Engineer: The target is a Rho-GAP domain-containing protein: MNGIVKVFMPRAAYEDSLMHITFTDDAPVFDGSSLTVRFNACVDGEPVACEISAEALEDHFGADSPLEDVLISAFERGRARIRSVCAEALDQNGGESVILHSGLFRVEGMESDRRLKT

The starting design is a 74-residue minibinder: EPLSKEEKELEKEVLKKLKKIEKELKKYGLENEKPYKRVKAYRDHYGPAAYKVIYARIETLKEKVKKEIEKKKQ

Predicted starting complex, target first:
């Protein structure tokens, strides 16, 4: 028994580079029936459909209303952070498609900051 | 295709629950708080298309309303 046999699963969590995740610059698409904005990631060279909820865009990316144009603009302004959170979610979901809800963008360290409102 | 019977029932249920929440929020001056304001905007802009999404979020909205009301009571 080599003493690390199953521990490598936790060590594999440190090796995000095993799954190569990038994002395309394709135009995002609003879906009014699910109230999400759809975009594509690229996981190990394969396109993977992803979504972010309108609620997340309103809560964390400055969308002032649920109108399509406003949500798309918020997405474009927030691409970098959306991509970062999406990559983490894809990794935790085995590279399969994800829907990014508002809760995924909560800042845990900011919970102690009482200036935040609901 | 017209809405199914279940979809019409969902619409009625959502609208009824939202009215009750709005009444409760008005009692405490909270009807303009972001969680409810968002759901109202979804209803106003997307109507029936938004009701499935609103229904899925209704329990979370009720919990947020409870928390805000409890804050007011201190």
């Amino acid at each position: 028994m080599n003493g690390i046999v199953k521990v490598f699963m936790p060590r594999a969590a440190y090796e995000d580079s095993l799954m190569h995740i990038t994002f395309t610059d394709d135009a995002p698409v609003f879906d009014g029936s699910s109230l999400t904005v759809r975009f594509n990631a690229c996981v190990d060279g394969e396109p993977v459909a992803c979504e972010i909820s309108a609620e997340a865009l309103e809560d964390h990316f400055g969308a002032d209303s649920p109108l399509e144009d406003v949500l798309i603009s918020a997405f474009e302004r927030g691409r970098a952070r959306i991509r970062s959170v999406c990559a983490e979610a894809l990794d935790q979901n085995g590279g399969e498609s994800v829907i990014l809800h508002s809760g995924l963008f909560r800042v845990e360290g900011m919970e102690s900051d009482r200036r935040l409102k609901t | 295709e017209p809405l199914s019977k279940e979809e019409k029932e969902l619409e009625k249920e959502v609208l009824k629950k939202l009215k009750k929440i709005e009444k409760e929020l008005k009692k405490y001056g909270l009807e303009n708080e972001k969680p409810y304001k968002r759901v109202k905007a979804y209803r106003d802009h997307y109507g029936p298309a938004a009701y499935k999404v609103i229904y899925a979020r209704i329990e979370t909205l009720k919990e947020k309303v409870k928390k805000e009301i409890e804050k007011k009571k201190q």

How does it sit?

Analyst: Every structure and effect here is predicted, and none is measured. The binder faces the target with its second and third helices. Its Lys34, Arg38 and Arg57 meet an acidic helical patch, the target's Glu55, Glu58 and Asp59. Its Ala41, Tyr42, His45, Tyr46 and Val53 cover a largely nonpolar surface formed by the target's strand residues Phe30 and Leu35 and loop residues Ser34, Pro66 and Leu67.

Engineer: The binder's loop residue Tyr46 rests on target Phe30 and Leu35 and hydrogen-bonds to the Pro66 backbone, while its Arg57 forms a salt bridge with target Glu55. Suppose Y46T+R57V were introduced. What would happen to binding?

Analyst: It would probably weaken greatly, and no reliable bound arrangement emerges. Losing either the aromatic ring or the charge pair could be responsible, but this variant cannot separate them.

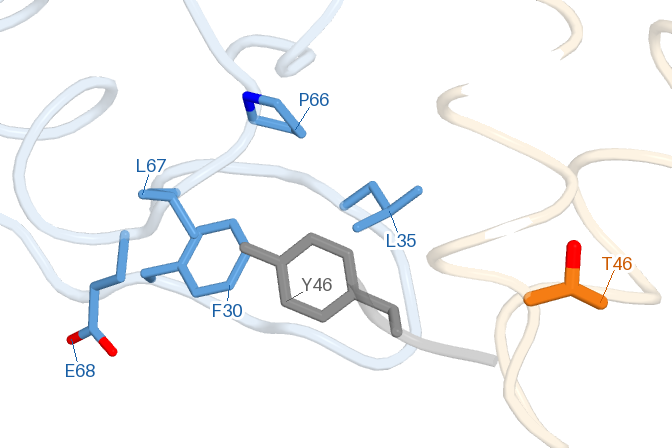
Y46T is overlaid on the parent's pose near target Phe30, Leu35 and Pro66, with the old side chain gray, the new one orange and target residues blue. Here and below, any dashes link polar atoms that lie close in one sampled model; some don't hold up in repeat predictions, and the text doesn't count them.

Engineer: Thr60, in the binder's third helix, has no consistent target contact. Does T60S improve, impair or maintain binding?

Analyst: It likely improves it, so this variant becomes the parent. Ser60 hydrogen-bonds to target Glu55. Without threonine's methyl group, the hydroxyl may turn more freely toward the carboxylate.

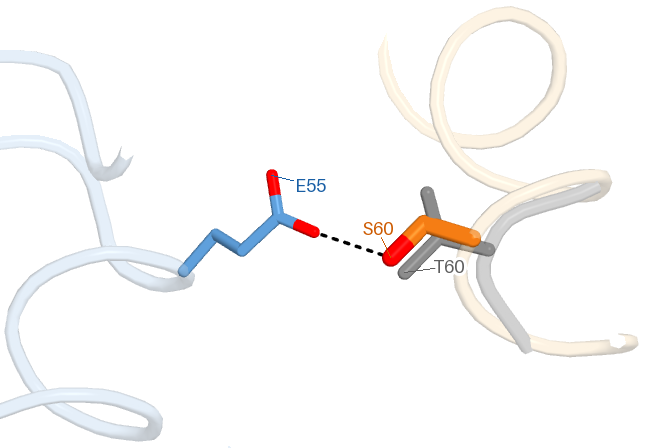
T60S is shown beside target Glu55, with the earlier binder overlaid on the new pose.

Engineer: Binder Arg57 lies against target Glu55 and pairs with its charge. Does R57N reduce affinity?

Analyst: No, predicted affinity rises, and R57N is kept. Asn57 only grazes Glu55, so that salt bridge is evidently dispensable. Perhaps a shorter polar side chain eases crowding around a glutamate that the binder's Arg38 and Ser60 already engage.

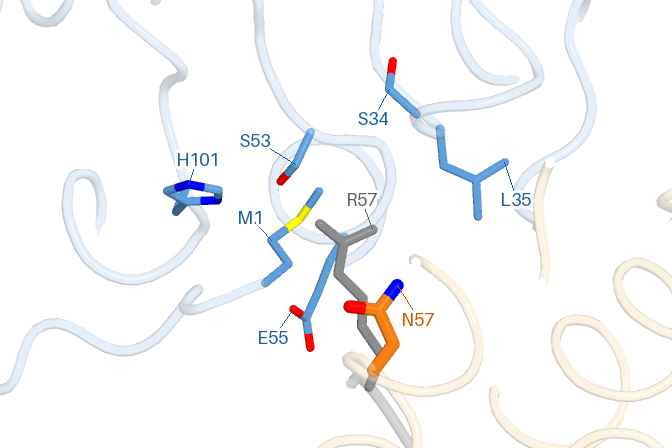
R57N is shown with target Ser34, Leu35, Ser53 and Glu55.

Engineer: Ala49, in the binder's third helix, just brushes target Ser33. Is the binder worse than the parent after A49P?

Analyst: No, it is expected to bind better, and the replacement is carried forward. Pro49 settles against Ser33. Its ring offers more surface, and its restricted backbone may steady the start of the helix, where proline is often well tolerated.

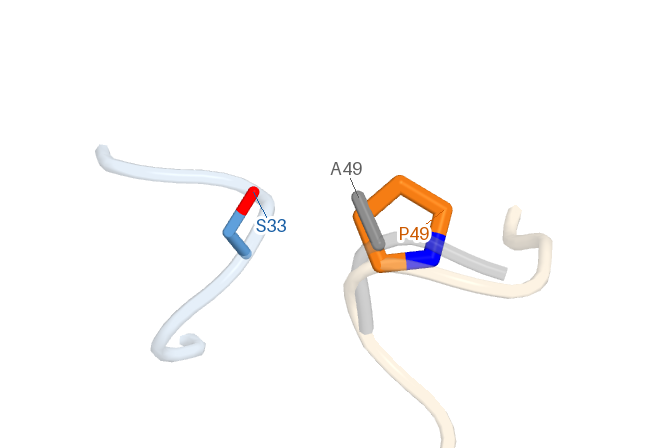
A49P is shown beside target Ser33.

Engineer: Binder His45 leans on target Leu67, and binder Val53 on target Ser34 and Leu35. Does H45Q+V53I weaken or strengthen the association?

Analyst: It weakens it sharply in the prediction, leaving no dependable pose, so the parent stands. Glutamine lacks histidine's flat ring and isoleucine may overfill the space around valine, but neither can be blamed individually.

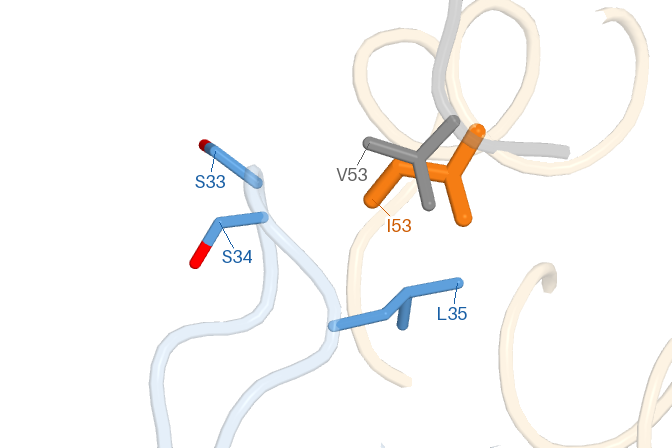
V53I is overlaid on the parent's pose near target Ser33, Ser34 and Leu35.

Engineer: Binder Ser60 hydrogen-bonds to target Glu55. Should S60R be avoided?

Analyst: Not necessarily; it is predicted to be about neutral, and the parent keeps serine. Arg60 lies along Glu55 and forms a salt bridge with it. The cost of ordering a long, flexible side chain may cancel that gain.

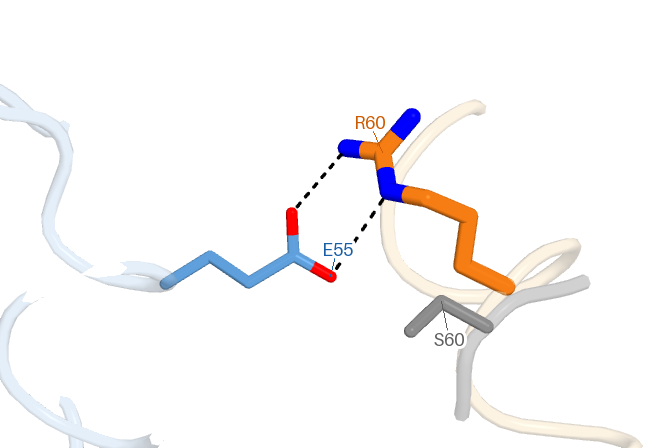
S60R is shown beside target Glu55.

Engineer: Ala41, in the binder's second helix, sits against target Pro66 and Leu67. What would A41L do to binding?

Analyst: It would probably weaken it severely. The variant cannot be placed on the target with any certainty. A methyl group seems to be a close fit here, and leucine may push the helix away from the target's loop.

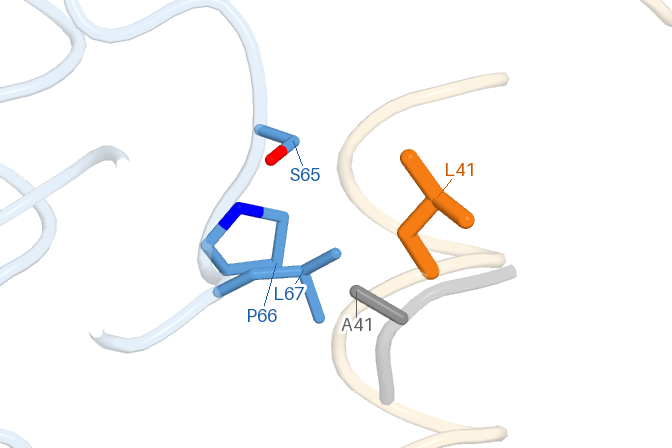
A41L is shown with target Ser65, Pro66 and Leu67.

Engineer: Binder Pro49 rests on target Ser33. Estimate whether P49D improves, impairs or maintains binding.

Analyst: It likely impairs it greatly, with no trustworthy pose. Aspartate gives up the ring and puts a charge where both alanine and proline are nonpolar. Stripping water from that charge may be too costly.

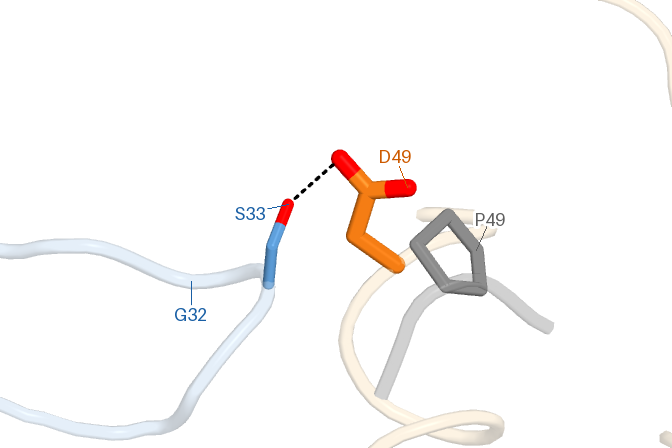
P49D is shown with target Gly32 and Ser33.

Engineer: Lys19 and Lys20, in the binder's first helix, make no lasting contact with the target. Should K19E+K20E be avoided?

Analyst: Yes, predicted binding drops steeply. Neither glutamate engages the target, and binder Tyr42 even gains contact with target Leu35, so the contacts do not explain it. Making the binder more negative may disfavor association with an acidic target, or it may disturb charge pairs within the binder.

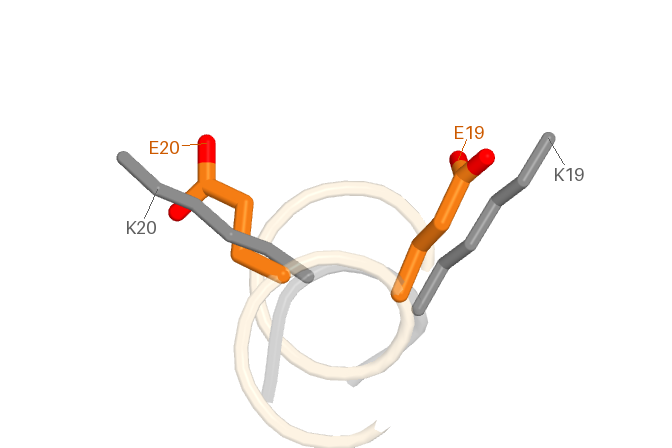
K19E+K20E is shown with the parent overlaid on the new pose and no target residue near enough to draw.

Engineer: Binder Tyr46 still touches target Phe30, Leu35 and the Pro66 backbone. Is the binder worse after Y46M alone?

Analyst: Yes, it is expected to bind far worse, and its placement becomes uncertain. Methionine is hydrophobic but has neither the ring nor the hydroxyl, which suggests that this site needs more than a greasy side chain.

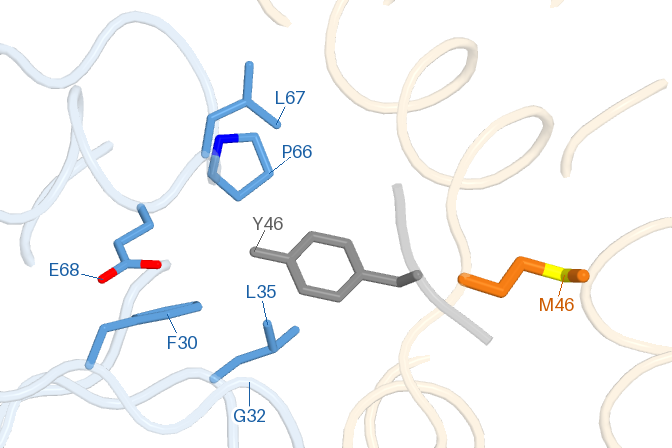
Y46M is overlaid on the parent's pose near target Phe30, Leu35 and Pro66.

Engineer: Tyr42, in the binder's second helix, lies against target Pro66. Does Y42G weaken or strengthen the association?

Analyst: It weakens the modelled association greatly, and no clear pose remains. Glycine removes an aromatic ring, a good partner for proline, and may also loosen the helix that carries much of the interface.

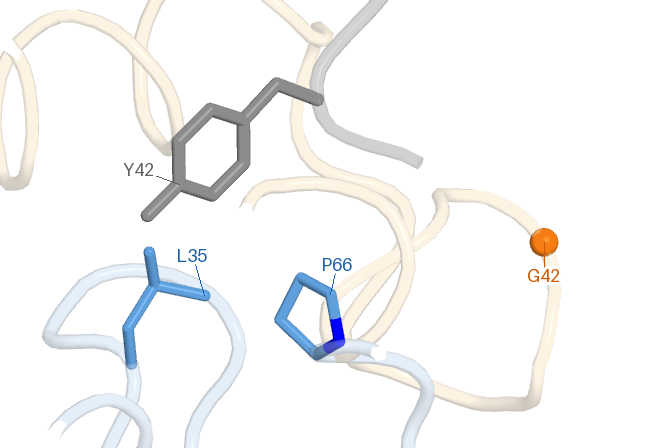
Y42G is overlaid on the parent's pose near target Leu35 and Pro66.

Engineer: Binder Lys34 hydrogen-bonds to the backbone of target Glu58 and Ala63 and contacts Asp64. Does K34Y reduce affinity?

Analyst: Yes, computed affinity falls a long way, without a credible bound arrangement. Lysine's slender chain and charged tip can reach neighboring backbone carbonyls together, which a bulky, neutral tyrosine probably cannot.

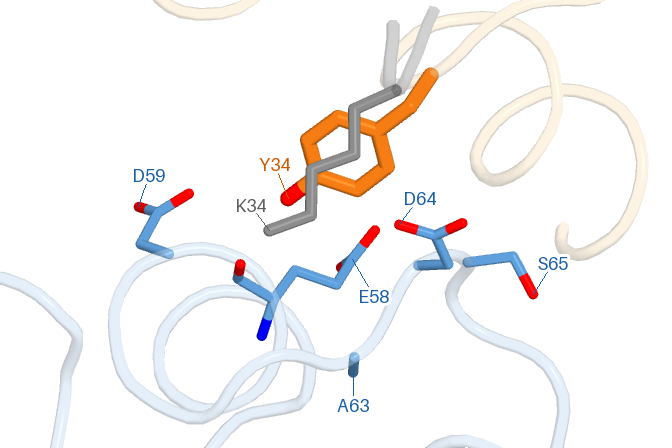
K34Y is overlaid on the parent's pose near target Glu58, Ala63 and Asp64.

Engineer: Neither Arg43 in the binder's second helix nor Glu59 in its third keeps contact with the target. Suppose R43K+E59P were introduced. What would happen?

Analyst: Binding would likely improve, and both replacements join the parent. Lys43 and Pro59 also lack stable target contacts, so the interface offers no direct explanation. Removing a negative charge or reshaping the third helix might help, but neither replacement can take the credit alone.

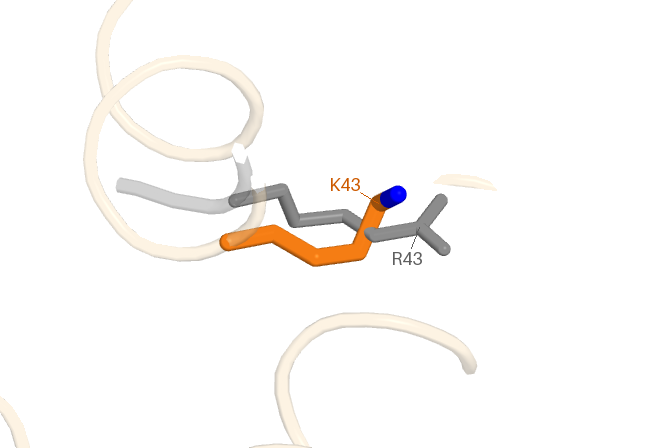
R43K is shown with no target residue near enough to draw.

Engineer: Binder Arg38 forms salt bridges with target Glu55, Glu58 and Asp59, and presses against Glu58 and Pro66. Does R38K improve, impair or maintain binding?

Analyst: It likely impairs it severely, leaving the pose unresolved. Positive charge alone appears insufficient. Arginine's broad guanidinium group donates hydrogen bonds across a wider span than lysine's amine, which may let it hold these carboxylates together.

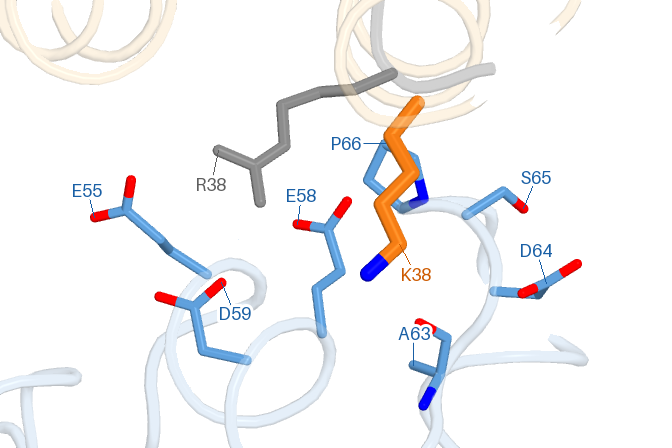
R38K is overlaid on the parent's pose near target Glu55, Glu58, Asp59 and Pro66.

Engineer: The parent still has Tyr42 against target Pro66. Should Y42S be avoided?

Analyst: Yes, predicted binding drops greatly. The binder adopts a different pose, with Ser42 hydrogen-bonding to the backbone of target Asp91 and Gln92. Those bonds probably reflect the loss of the original fit, which a small polar side chain seems unable to support.

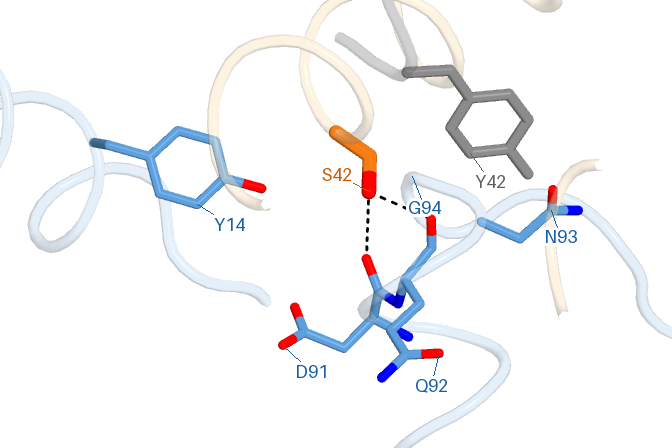
Y42S is shown near target Asp91 and Gln92, with the parent overlaid on the new pose.

Engineer: Lys37, in the binder's second helix, only skims target Asp64, Ser65 and Pro66. Is the binder worse after K37Y?

Analyst: Yes, it is predicted to bind much worse, with no settled pose. Such light contacts hardly explain the size of the loss. Lysine may attract Asp64 from a distance, or tyrosine may crowd the target's loop.

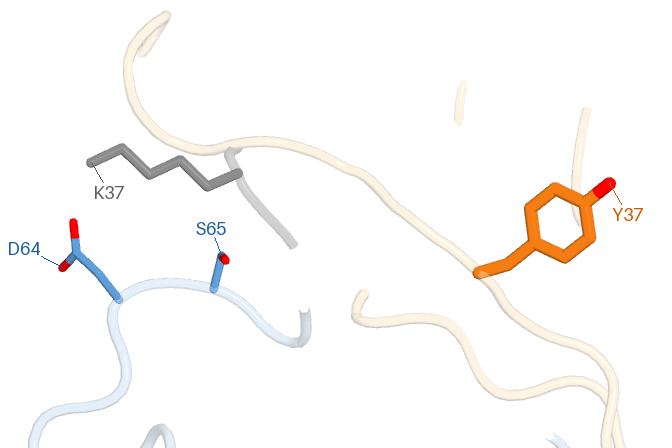
K37Y is overlaid on the parent's pose near target Asp64 and Ser65.

Engineer: Y42F keeps the binder ring that meets target Pro66 and removes its hydroxyl. Does that weaken or strengthen the association?

Analyst: It is computed to weaken it sharply, and no reliable complex results. With glycine, serine and phenylalanine all faring badly, the position seems to need both ring and hydroxyl. The contacts do not reveal why the hydroxyl matters.

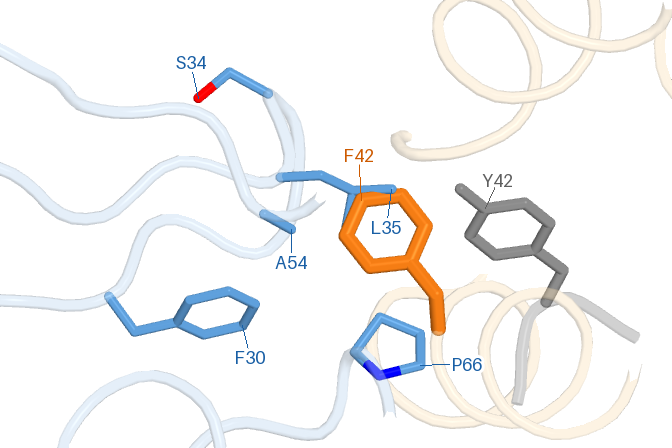
Y42F is overlaid on the parent's pose near target Phe30, Leu35 and Pro66.

Engineer: Binder His45 rests on target Leu67. Does H45V reduce affinity?

Analyst: Yes, expected affinity falls greatly, and the binder has no well-defined position. Valine might seem a natural partner for leucine, but it is short, branches close to the backbone and suits helices poorly. Histidine's flat ring may be what fits, which would also agree with the variant containing H45Q.

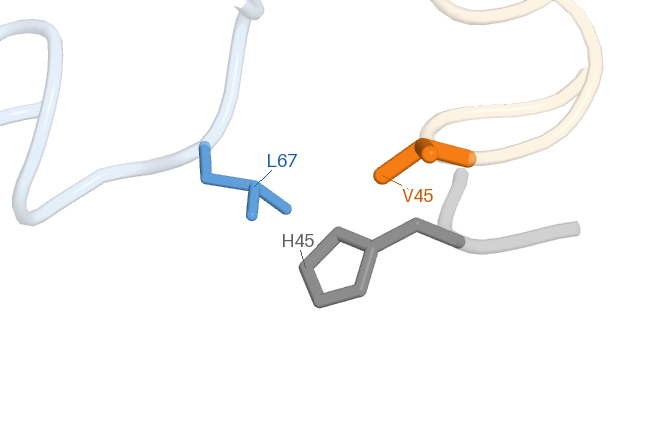
H45V is shown beside target Leu67.

Engineer: Lys64, in the binder's third helix, forms a salt bridge with target Asp59. What would K64N do to binding?

Analyst: It would probably weaken it, though less drastically than H45V, so lysine stays. Asn64 has no persistent target contact, presumably because it lacks both the reach and the charge to pair with Asp59.

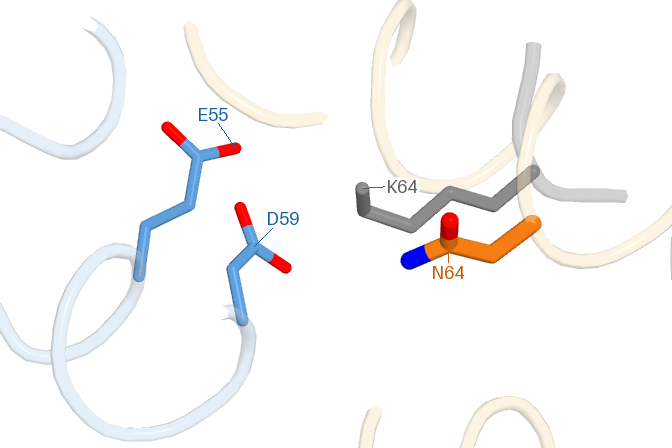
K64N is shown with target Glu55 and Asp59.

Engineer: Which design comes out best overall?

Analyst: The one carrying R43K+A49P+R57N+E59P+T60S, which is predicted to bind far better than the start and has a confidently modelled interface.

Its sequence is: EPLSKEEKELEKEVLKKLKKIEKELKKYGLENEKPYKRVKAYKDHYGPPAYKVIYANIPSLKEKVKKEIEKKKQ

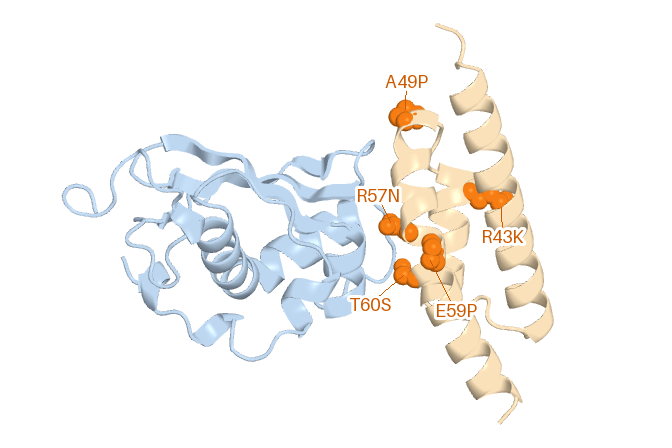
The whole final complex is shown with the target pale blue, the binder pale orange and the side chains that differ from the start as orange spheres.

Engineer: What does this target want from a binder?

Analyst: At the target's acidic helix, the predictions favor precisely placed positive groups. The binder's Arg38 spans target Glu55, Glu58 and Asp59, its Lys34 reaches the backbone of target Glu58 and Ala63, and its Lys64 pairs with target Asp59. More salt bridges are not automatically better: asparagine beats arginine at binder position 57, and serine does as well as arginine at 60.

On the neighboring nonpolar surface, they favor a close match of shape. The target's Pro66 and Leu67 take the binder's small Ala41 and the rings of its Tyr42 and His45. Binder Tyr46 covers target Phe30 and Leu35 while bonding to the Pro66 backbone, and the binder's compact Pro49 and Val53 fit along target Ser33 to Leu35.

The predictions argue against bulk at binder position 41, aspartate at 49, lysine at 38, valine at 45, tyrosine at 34 or 37, and turning both Lys19 and Lys20 into glutamate. They also favor keeping the binder's Tyr42 and Tyr46 intact, since even a lost hydroxyl at position 42 carries a large predicted cost.